# Fitting a nanobody to a DUF5655 protein

A glutamate juts from a helix on this target, offering a negative charge to whatever settles over it. Greasy side chains lie farther along the helix, and a strand at the end of the chain has backbone available for pairing. The target is a DUF5655 domain-containing protein from unclassified Candidatus Peregrinibacteria, and the binder is a nanobody. Every structure and binding effect described here was predicted, and nothing was measured.

Target sequence: MILICRSILKKELNPLKDYFSMEVVIESILKAQKGLGEEIKGSPMKNSKLVKVYLTGKRCAVRVVHLLLVNKNHWIPLVLRLKKDKQVGENISIHNPAFKKLLEKNIDLVLEDLKNGDYKSLSLL

Starting nanobody: QVQLQESGGGLVQPGGSLRLSCAASGTIPSDDILGWYRQAPGKERELVASIYGTTQTVYAESVEGRFTISRDNVKNTLYLQMNSLKPEDTAMYYCRDGKSGSWGQGTQVTVSS

The predicted pose of the binder on its target:
Amino acid sequence: MILICRSILKKELNPLKDYFSMEVVIESILKAQKGLGEEIKGSPMKNSKLVKVYLTGKRCAVRVVHLLLVNKNHWIPLVLRLKKDKQVGENISIHNPAFKKLLEKNIDLVLEDLKNGDYKSLSLL
Amino acid sequence: QVQLQESGGGLVQPGGSLRLSCAASGTIPSDDILGWYRQAPGKERELVASIYGTTQTVYAESVEGRFTISRDNVKNTLYLQMNSLKPEDTAMYYCRDGKSGSWGQGTQVTVSS
Repeated sequence: MILICRSILKKELNPLKDYFSMEVVIESILKAQKGLGEEIKGSPMKNSKLVKVYLTGKRCAVRVVHLLLVNKNHWIPLVLRLKKDKQVGENISIHNPAFKKLLEKNIDLVLEDLKNGDYKSLSLL
Repeated sequence: QVQLQESGGGLVQPGGSLRLSCAASGTIPSDDILGWYRQAPGKERELVASIYGTTQTVYAESVEGRFTISRDNVKNTLYLQMNSLKPEDTAMYYCRDGKSGSWGQGTQVTVSS
């Protein structure tokens, strides 16, 4: 399952809708399932992984970080940035304070959305 | 620039079936992601289904098990087989090329008794 949380749609995808589309998000998850993503160590959630995917499209280089809930095999888009974003896009690492702050905030938003059912589900087949 | 043209829409009774087609004016790379979207009056466009290559598919939960996306790389055409249609499926249906961001002009699907 892919779970598109309303808070992530509003905060991450909508501001970048001229560069980031739902197709790009889906492509990044499909690549991560094939092992073309990188795990970021230090996920703050039990039984979860952080997976970053670098995409090169016709228009721009994009960076996507997904939360994988391992037990359910649920993929949740968490961080969406252009590579040219100097605070986060150039350094997707837990050692980057800007990324760490963004990650922690977005995980809190995801947990609230999951609790409230504020997400859209897509079936991976 | 790729141009897309949808066809196959129409009026159908609940429980009926339709097959939508999307013809592309140029070659779409095999590693491109293609999608079907729909828009009901007064609502935003929503993703219905996407296909990457010929076998990796994603569906909205509301259409899973009823709709089937496919592509024919020889004919350069994207398809949506829609079975067990419901009034809630009434919308203008659009195809999209994910790499270019191109849209078709749409085809109307109306499910009514």

Residues are numbered sequentially along each chain, without an antibody numbering scheme.

In the starting model, the binder's framework Tyr37 hydrogen-bonded to that glutamate, Glu23, and Arg96 in CDR3 formed a salt bridge with it. The binder's Thr57, Tyr59 and Glu61 paired backbone to backbone with target Leu125, Ser123 and Ser121, respectively. A script chose the edits, and each design was compared with the parent, the best design up to that point.

## 1. I33Y and Y59L

With I33Y in CDR1 and Y59L in CDR2, the design ranked lower than the starting nanobody. The binder's Ile33 had rested against target Glu23 and Ile26, while its Tyr59 had paired with Ser123 and leaned on Leu125. The variant could not be placed reliably, so neither edit could be singled out. Both were dropped.

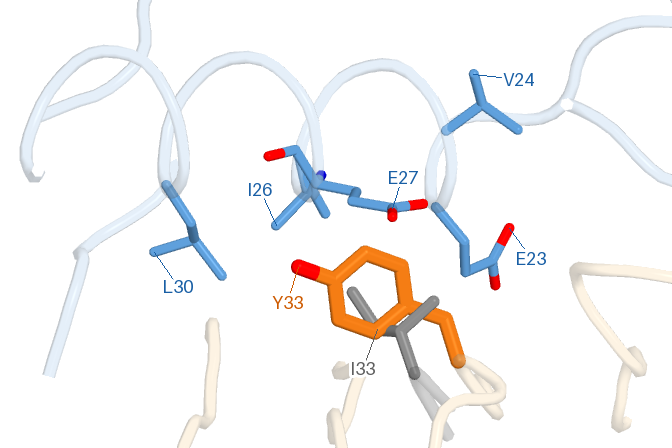
I33Y beside target Glu23, Ile26 and Glu27, with the old side chain in gray, the new one in orange and target residues in blue. Only one of the repeated predictions is pictured each time, with dashes for its possible hydrogen bonds; a bond that most other predictions lack is treated as absent in the text.

## 2. S100W

S100W, in CDR3, left predicted binding about the same. The binder's Ser100 had made a backbone hydrogen bond to target Arg59, whereas tryptophan lay against Gly57 and Lys58. There was evidently room for a large ring, but the exchange of contacts brought no clear benefit, and the parent stayed.

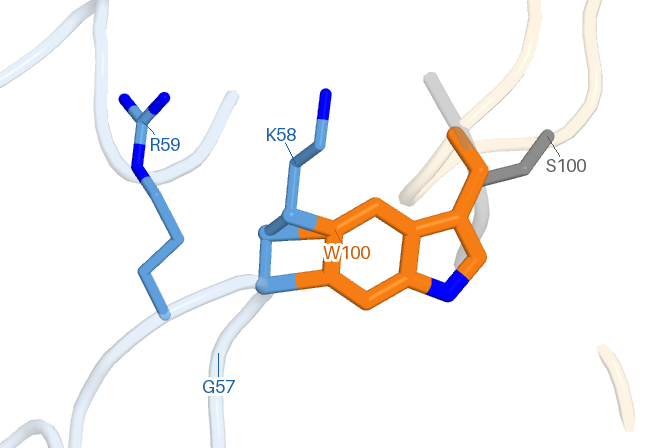
S100W with target Gly57, Lys58 and Arg59.

## 3. Q56F

The predicted effect of Q56F, in CDR2, was negative. The binder's Gln56 had hydrogen-bonded to target Lys34, a bond that phenylalanine's side chain cannot make. That may have contributed, although the variant's placement was too uncertain to tell. Glutamine was kept.

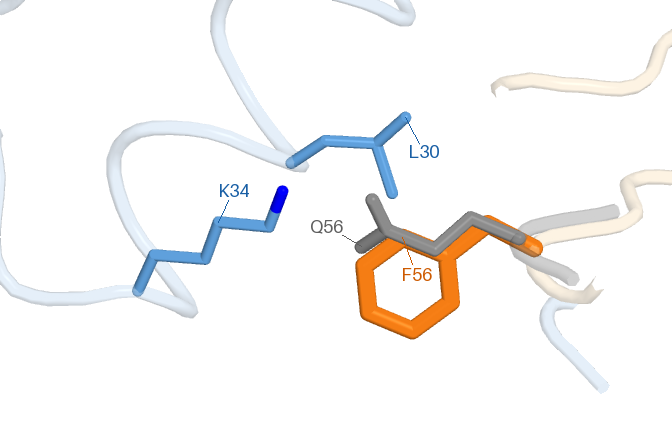
Q56F near target Leu30 and Lys34.

## 4. S100T and G101L

Together, the CDR3 edits S100T and G101L produced a large predicted gain. The binder's Gly101 had only grazed target Arg59, but leucine nestled among Asp18, Tyr19, Phe20, Ser21 and Lys58. Thr100 gave up serine's backbone bond to target Arg59 and just brushed Lys58.

Nearby, the backbone of binder Gly98 gained a hydrogen bond to target Ser21, and binder Lys99 gained one to the backbone of target Thr56. A plausible reading is that leucine covered a partly hydrophobic patch and steadied the loop, though the edits were not tested separately. Both were carried into the new parent.

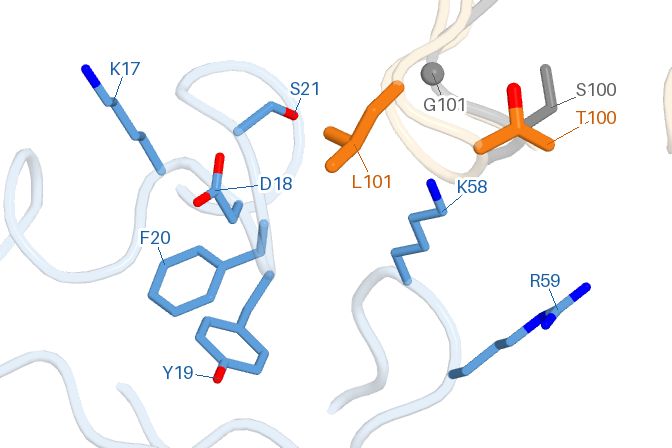
G101L and S100T with target Lys17 through Ser21, Lys58 and Arg59.

## 5. Y52N

Y52N, in CDR2, was predicted to bind much worse. The binder's Tyr52 had spanned target Glu27 and Leu30, while the shorter asparagine reached only Leu30. Elsewhere, salt bridges from binder Arg96 to target Glu23 and from binder Lys99 to target Glu27 disappeared. New framework contacts with target Ser21 and Met22 suggested that the nanobody had shifted without the ring to brace it. The edit was discarded.

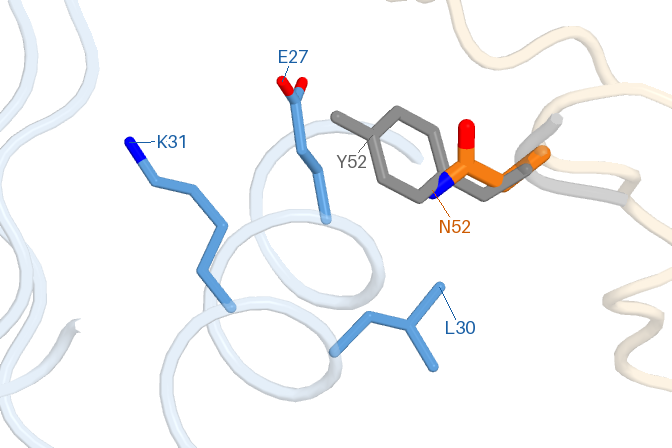
Y52N beside target Glu27, Leu30 and Lys31.

## 6. K99H and L101K

Combining K99H and L101K in CDR3 brought a large predicted loss. The binder's Lys99 had bridged to target Glu27 and bonded to the backbone of Thr56; histidine instead made a backbone hydrogen bond to Arg59. Binder Lys101 retained only Asp18 from leucine's patch and put a positive charge close to target Arg59. Lost pairing, lost packing and repulsion could all have contributed. Neither edit was kept.

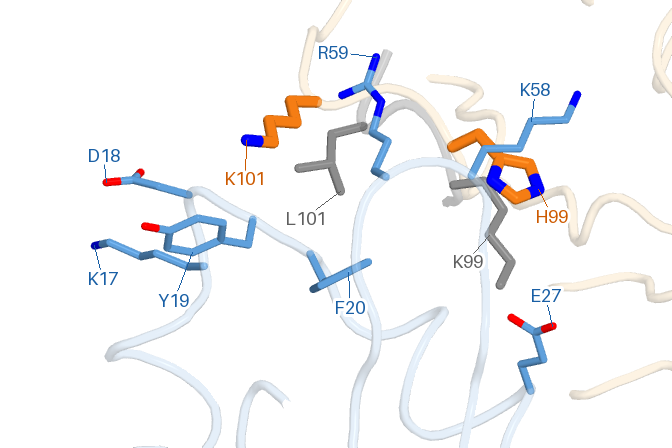
L101K and K99H with target Lys17 through Phe20, Glu27, Lys58 and Arg59.

## 7. Q56N and L101F

The design carrying Q56N and L101F ranked far lower. In this parent, binder Gln56 only skimmed target Leu30 and Lys34, while Leu101 was well engaged around target Tyr19 and Phe20. A rigid ring might fit that patch poorly, but no dependable model emerged to separate the edits. The parent stood.

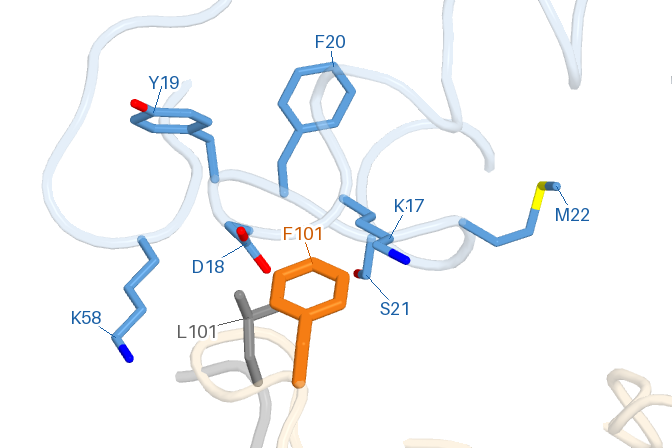
L101F, with the variant laid onto the parent's pose, near target Lys17 through Met22 and Lys58.

## 8. I33Y and Y59W

For I33Y paired with Y59W, the predicted effect was strongly negative. Binder Tyr33 gained a hydrogen bond to target Glu27 and touched Val24, but lost isoleucine's contact with Ile26. Binder Trp59 preserved the backbone pairing with target Ser123 and still lay against Leu125.

Although CDR2 added contacts along the target strand, the binder's Arg96 and Lys99 both lost their salt bridges. The extra bulk may have displaced more useful interactions than it created. Both edits were set aside.

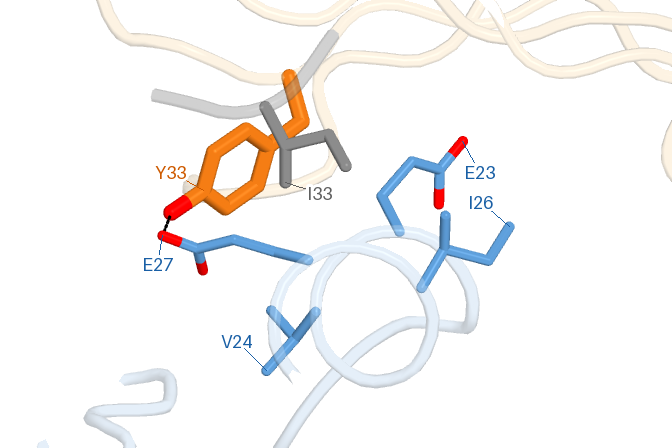
I33Y with target Glu23, Val24, Ile26 and Glu27.

## 9. Y52E and Y59T

Y52E and Y59T, both in CDR2, were together predicted to bind far worse. They removed the binder's ring over target Glu27 and Leu30 and its ring against Leu125. A glutamate near target Glu27 could also be repelled, but this remained conjecture because the variant had no trustworthy placement. Both tyrosines stayed.

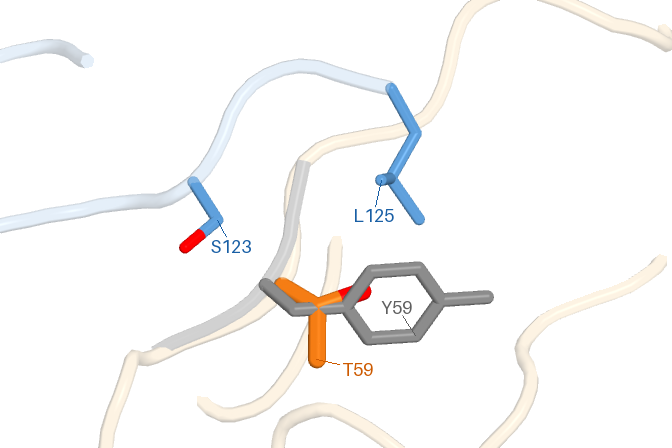
Y59T, with the variant laid onto the parent's pose, beside target Ser123 and Leu125.

## 10. V58W

A large predicted loss followed V58W in CDR2. The binder's Val58 had sat among target Ile2, Ile26 and Leu122, a hydrophobic cluster where helix and strands meet. Tryptophan was probably too big for that space, though its own contacts could not be established. Valine remained.

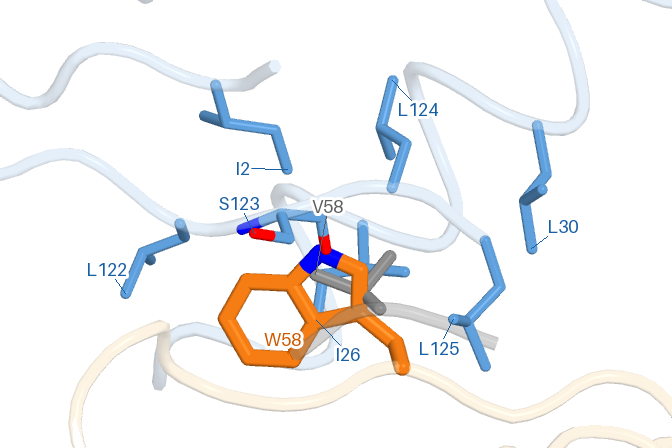
V58W among target Ile2, Ile26, Leu30 and Leu122 through Leu125.

## 11. L34H and T100S

L34H in CDR1, combined with T100S in CDR3, ranked lower. Before and after, binder position 34 hardly reached target Glu23, and position 100 hardly reached Lys58. Yet binder Arg96 lost its salt bridge to Glu23, and binder Tyr59 lost contact with target Leu125. The edited residues' own contacts did not explain this, and the pair was dropped.

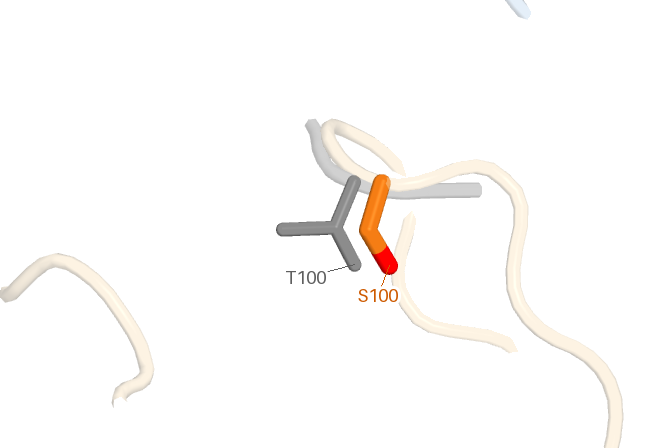
T100S, with no target residue close enough to be drawn.

## 12. T100D

T100D was predicted to bind worse. Like threonine, the binder's new aspartate made only glancing contact with target Lys58, forming no salt bridge despite the opposite charges. Binder Gln56 gained contact with target Lys34, but nothing in the contacts accounted for the decline. Threonine was retained.

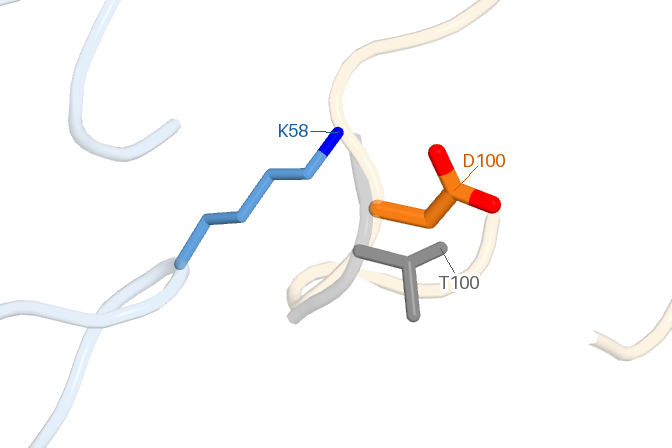
T100D near target Lys58.

## 13. I33G

The predicted effect of I33G was positive. The binder's Ile33 had lain against target Glu23, Ile26 and Glu27, whereas glycine scarcely reached Glu23. Binder Tyr52, however, now settled against target Glu23 and Ile26 and hydrogen-bonded to the backbone of Glu23. Removing one side chain apparently let a neighbor fit the helix more closely. This design became the parent.

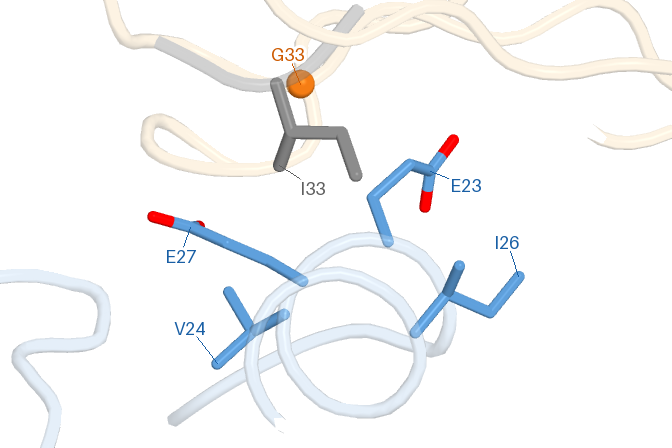
I33G beside target Glu23, Val24, Ile26 and Glu27.

## 14. Y52F

Y52F ranked about level with the parent. Phenylalanine lost the hydrogen bond from binder Tyr52 to the backbone of target Glu23, but preserved the packing against Glu23, Ile26, Glu27 and Leu30. Set beside Y52N, this suggested that the ring mattered more than its hydroxyl. Tyrosine stayed in place.

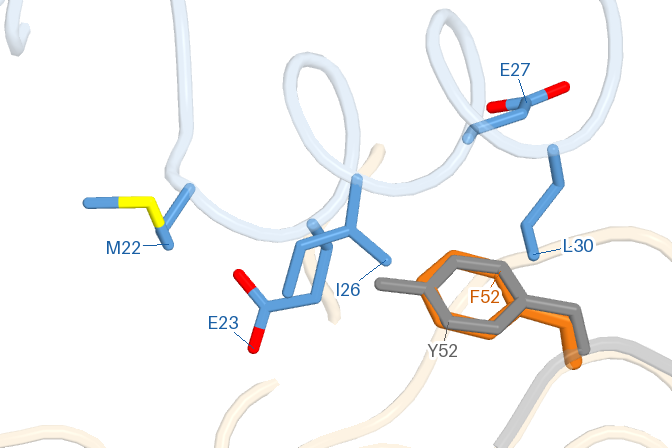
Y52F against target Met22, Glu23, Ile26, Glu27 and Leu30.

## 15. L101I

With L101I, the nanobody was predicted to bind much worse. Isoleucine still met target Tyr19, Phe20 and Lys58, but lost leucine's contacts with Asp18 and Ser21. Binder Lys99 also lost its links to target Glu27 and Thr56. Isoleucine is the same size as leucine but branches nearer the backbone, so shape was the likely problem. Leucine was kept.

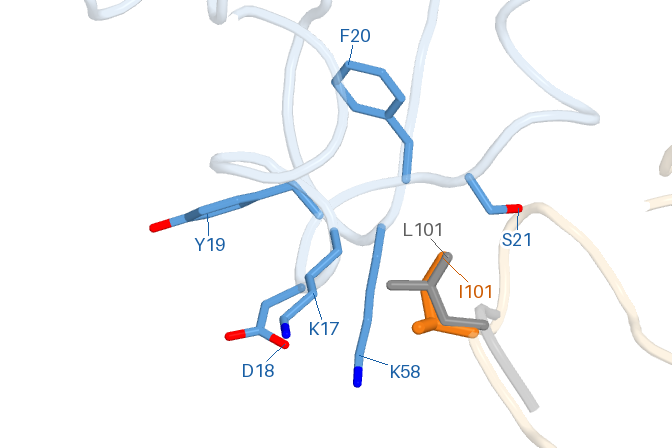
L101I with target Lys17 through Ser21 and Lys58.

## 16. G35Y

G35Y, in CDR1, gave a large predicted loss. Where binder Gly35 had been only marginally in contact with target Glu23, tyrosine pressed against it and hydrogen-bonded to its backbone. Meanwhile, binder Tyr52 lost its packing against Glu23, and the backbone bonds from binder Glu61 to target Ser121 and from binder Gly98 to target Ser21 vanished. The ring seemed to wedge the partners out of alignment, and the edit was not adopted.

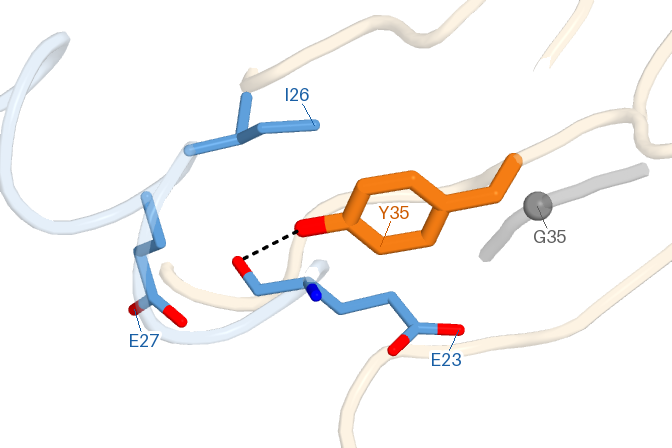
G35Y beside target Glu23, Ile26 and Glu27.

## 17. G35R and Y52W

The combination of G35R and Y52W ranked far lower. Both edits added bulk facing the target helix, where binder Gly35 had left space near Glu23 and Tyr52 had fitted closely. Crowding could have outweighed any attraction between arginine and Glu23, but the predicted arrangement was too uncertain to check. Neither edit carried forward.

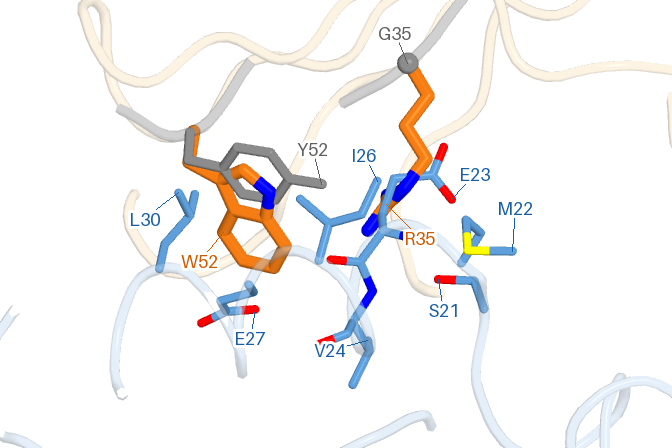
Y52W and G35R, with the variant laid onto the parent's pose, near target Ser21 through Val24, Ile26, Glu27 and Leu30.

## 18. Y59F

Y59F made no clear difference to predicted binding. Binder Phe59 kept tyrosine's backbone pairing with target Ser123 and its contact with Leu125, so the hydroxyl appeared dispensable. The parent was unchanged.

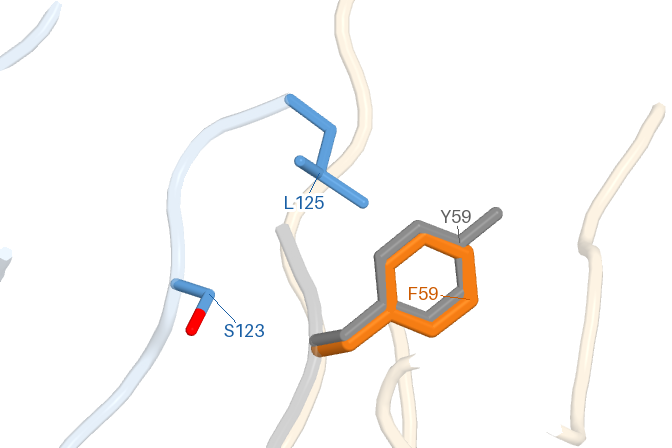
Y59F beside target Ser123 and Leu125.

## What this target wants from a binder

The best design was design 13, carrying I33G, S100T and G101L. It ranked far higher than the starting nanobody, and its interface was predicted with confidence.

Final nanobody: QVQLQESGGGLVQPGGSLRLSCAASGTIPSDDGLGWYRQAPGKERELVASIYGTTQTVYAESVEGRFTISRDNVKNTLYLQMNSLKPEDTAMYYCRDGKTLSWGQGTQVTVSS

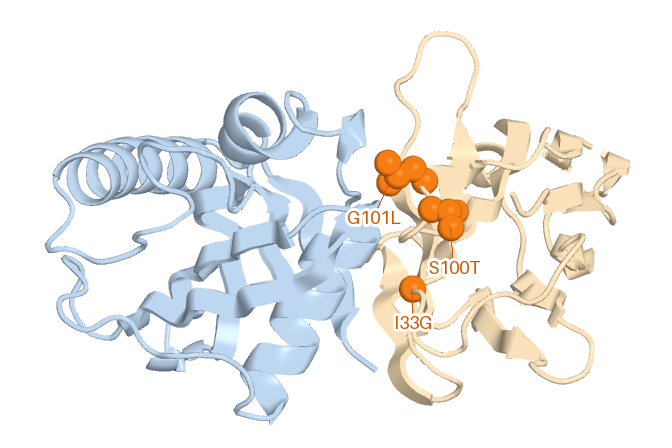
The whole final complex, with the target in pale blue, the binder in pale orange and side chains that differ from the start as orange spheres.

Along the target helix, the predictions favor a tyrosine or phenylalanine at binder position 52, with glycines at 33 and 35 leaving room. The binder's Tyr37 and Arg96 engaged target Glu23, and its Lys99 paired with Glu27. Neither Tyr37 nor Arg96 was edited, but several lower-ranking designs lost one or both salt bridges.

Along the target's terminal strand, the predictions favor keeping the backbone pairing of binder positions 57, 59 and 61, with a compact hydrophobic residue at 58, tyrosine or phenylalanine at 59, and glutamine over phenylalanine at 56. In CDR3, they favor leucine at 101 against the target's Tyr19 and Phe20, where even isoleucine fared poorly, and threonine over aspartate at 100.

The changes to avoid, on these predictions, are bulk at binder positions 35 and 58, loss of the ring at 52, and any new local contact that comes at the expense of the salt bridges or the strand pairing.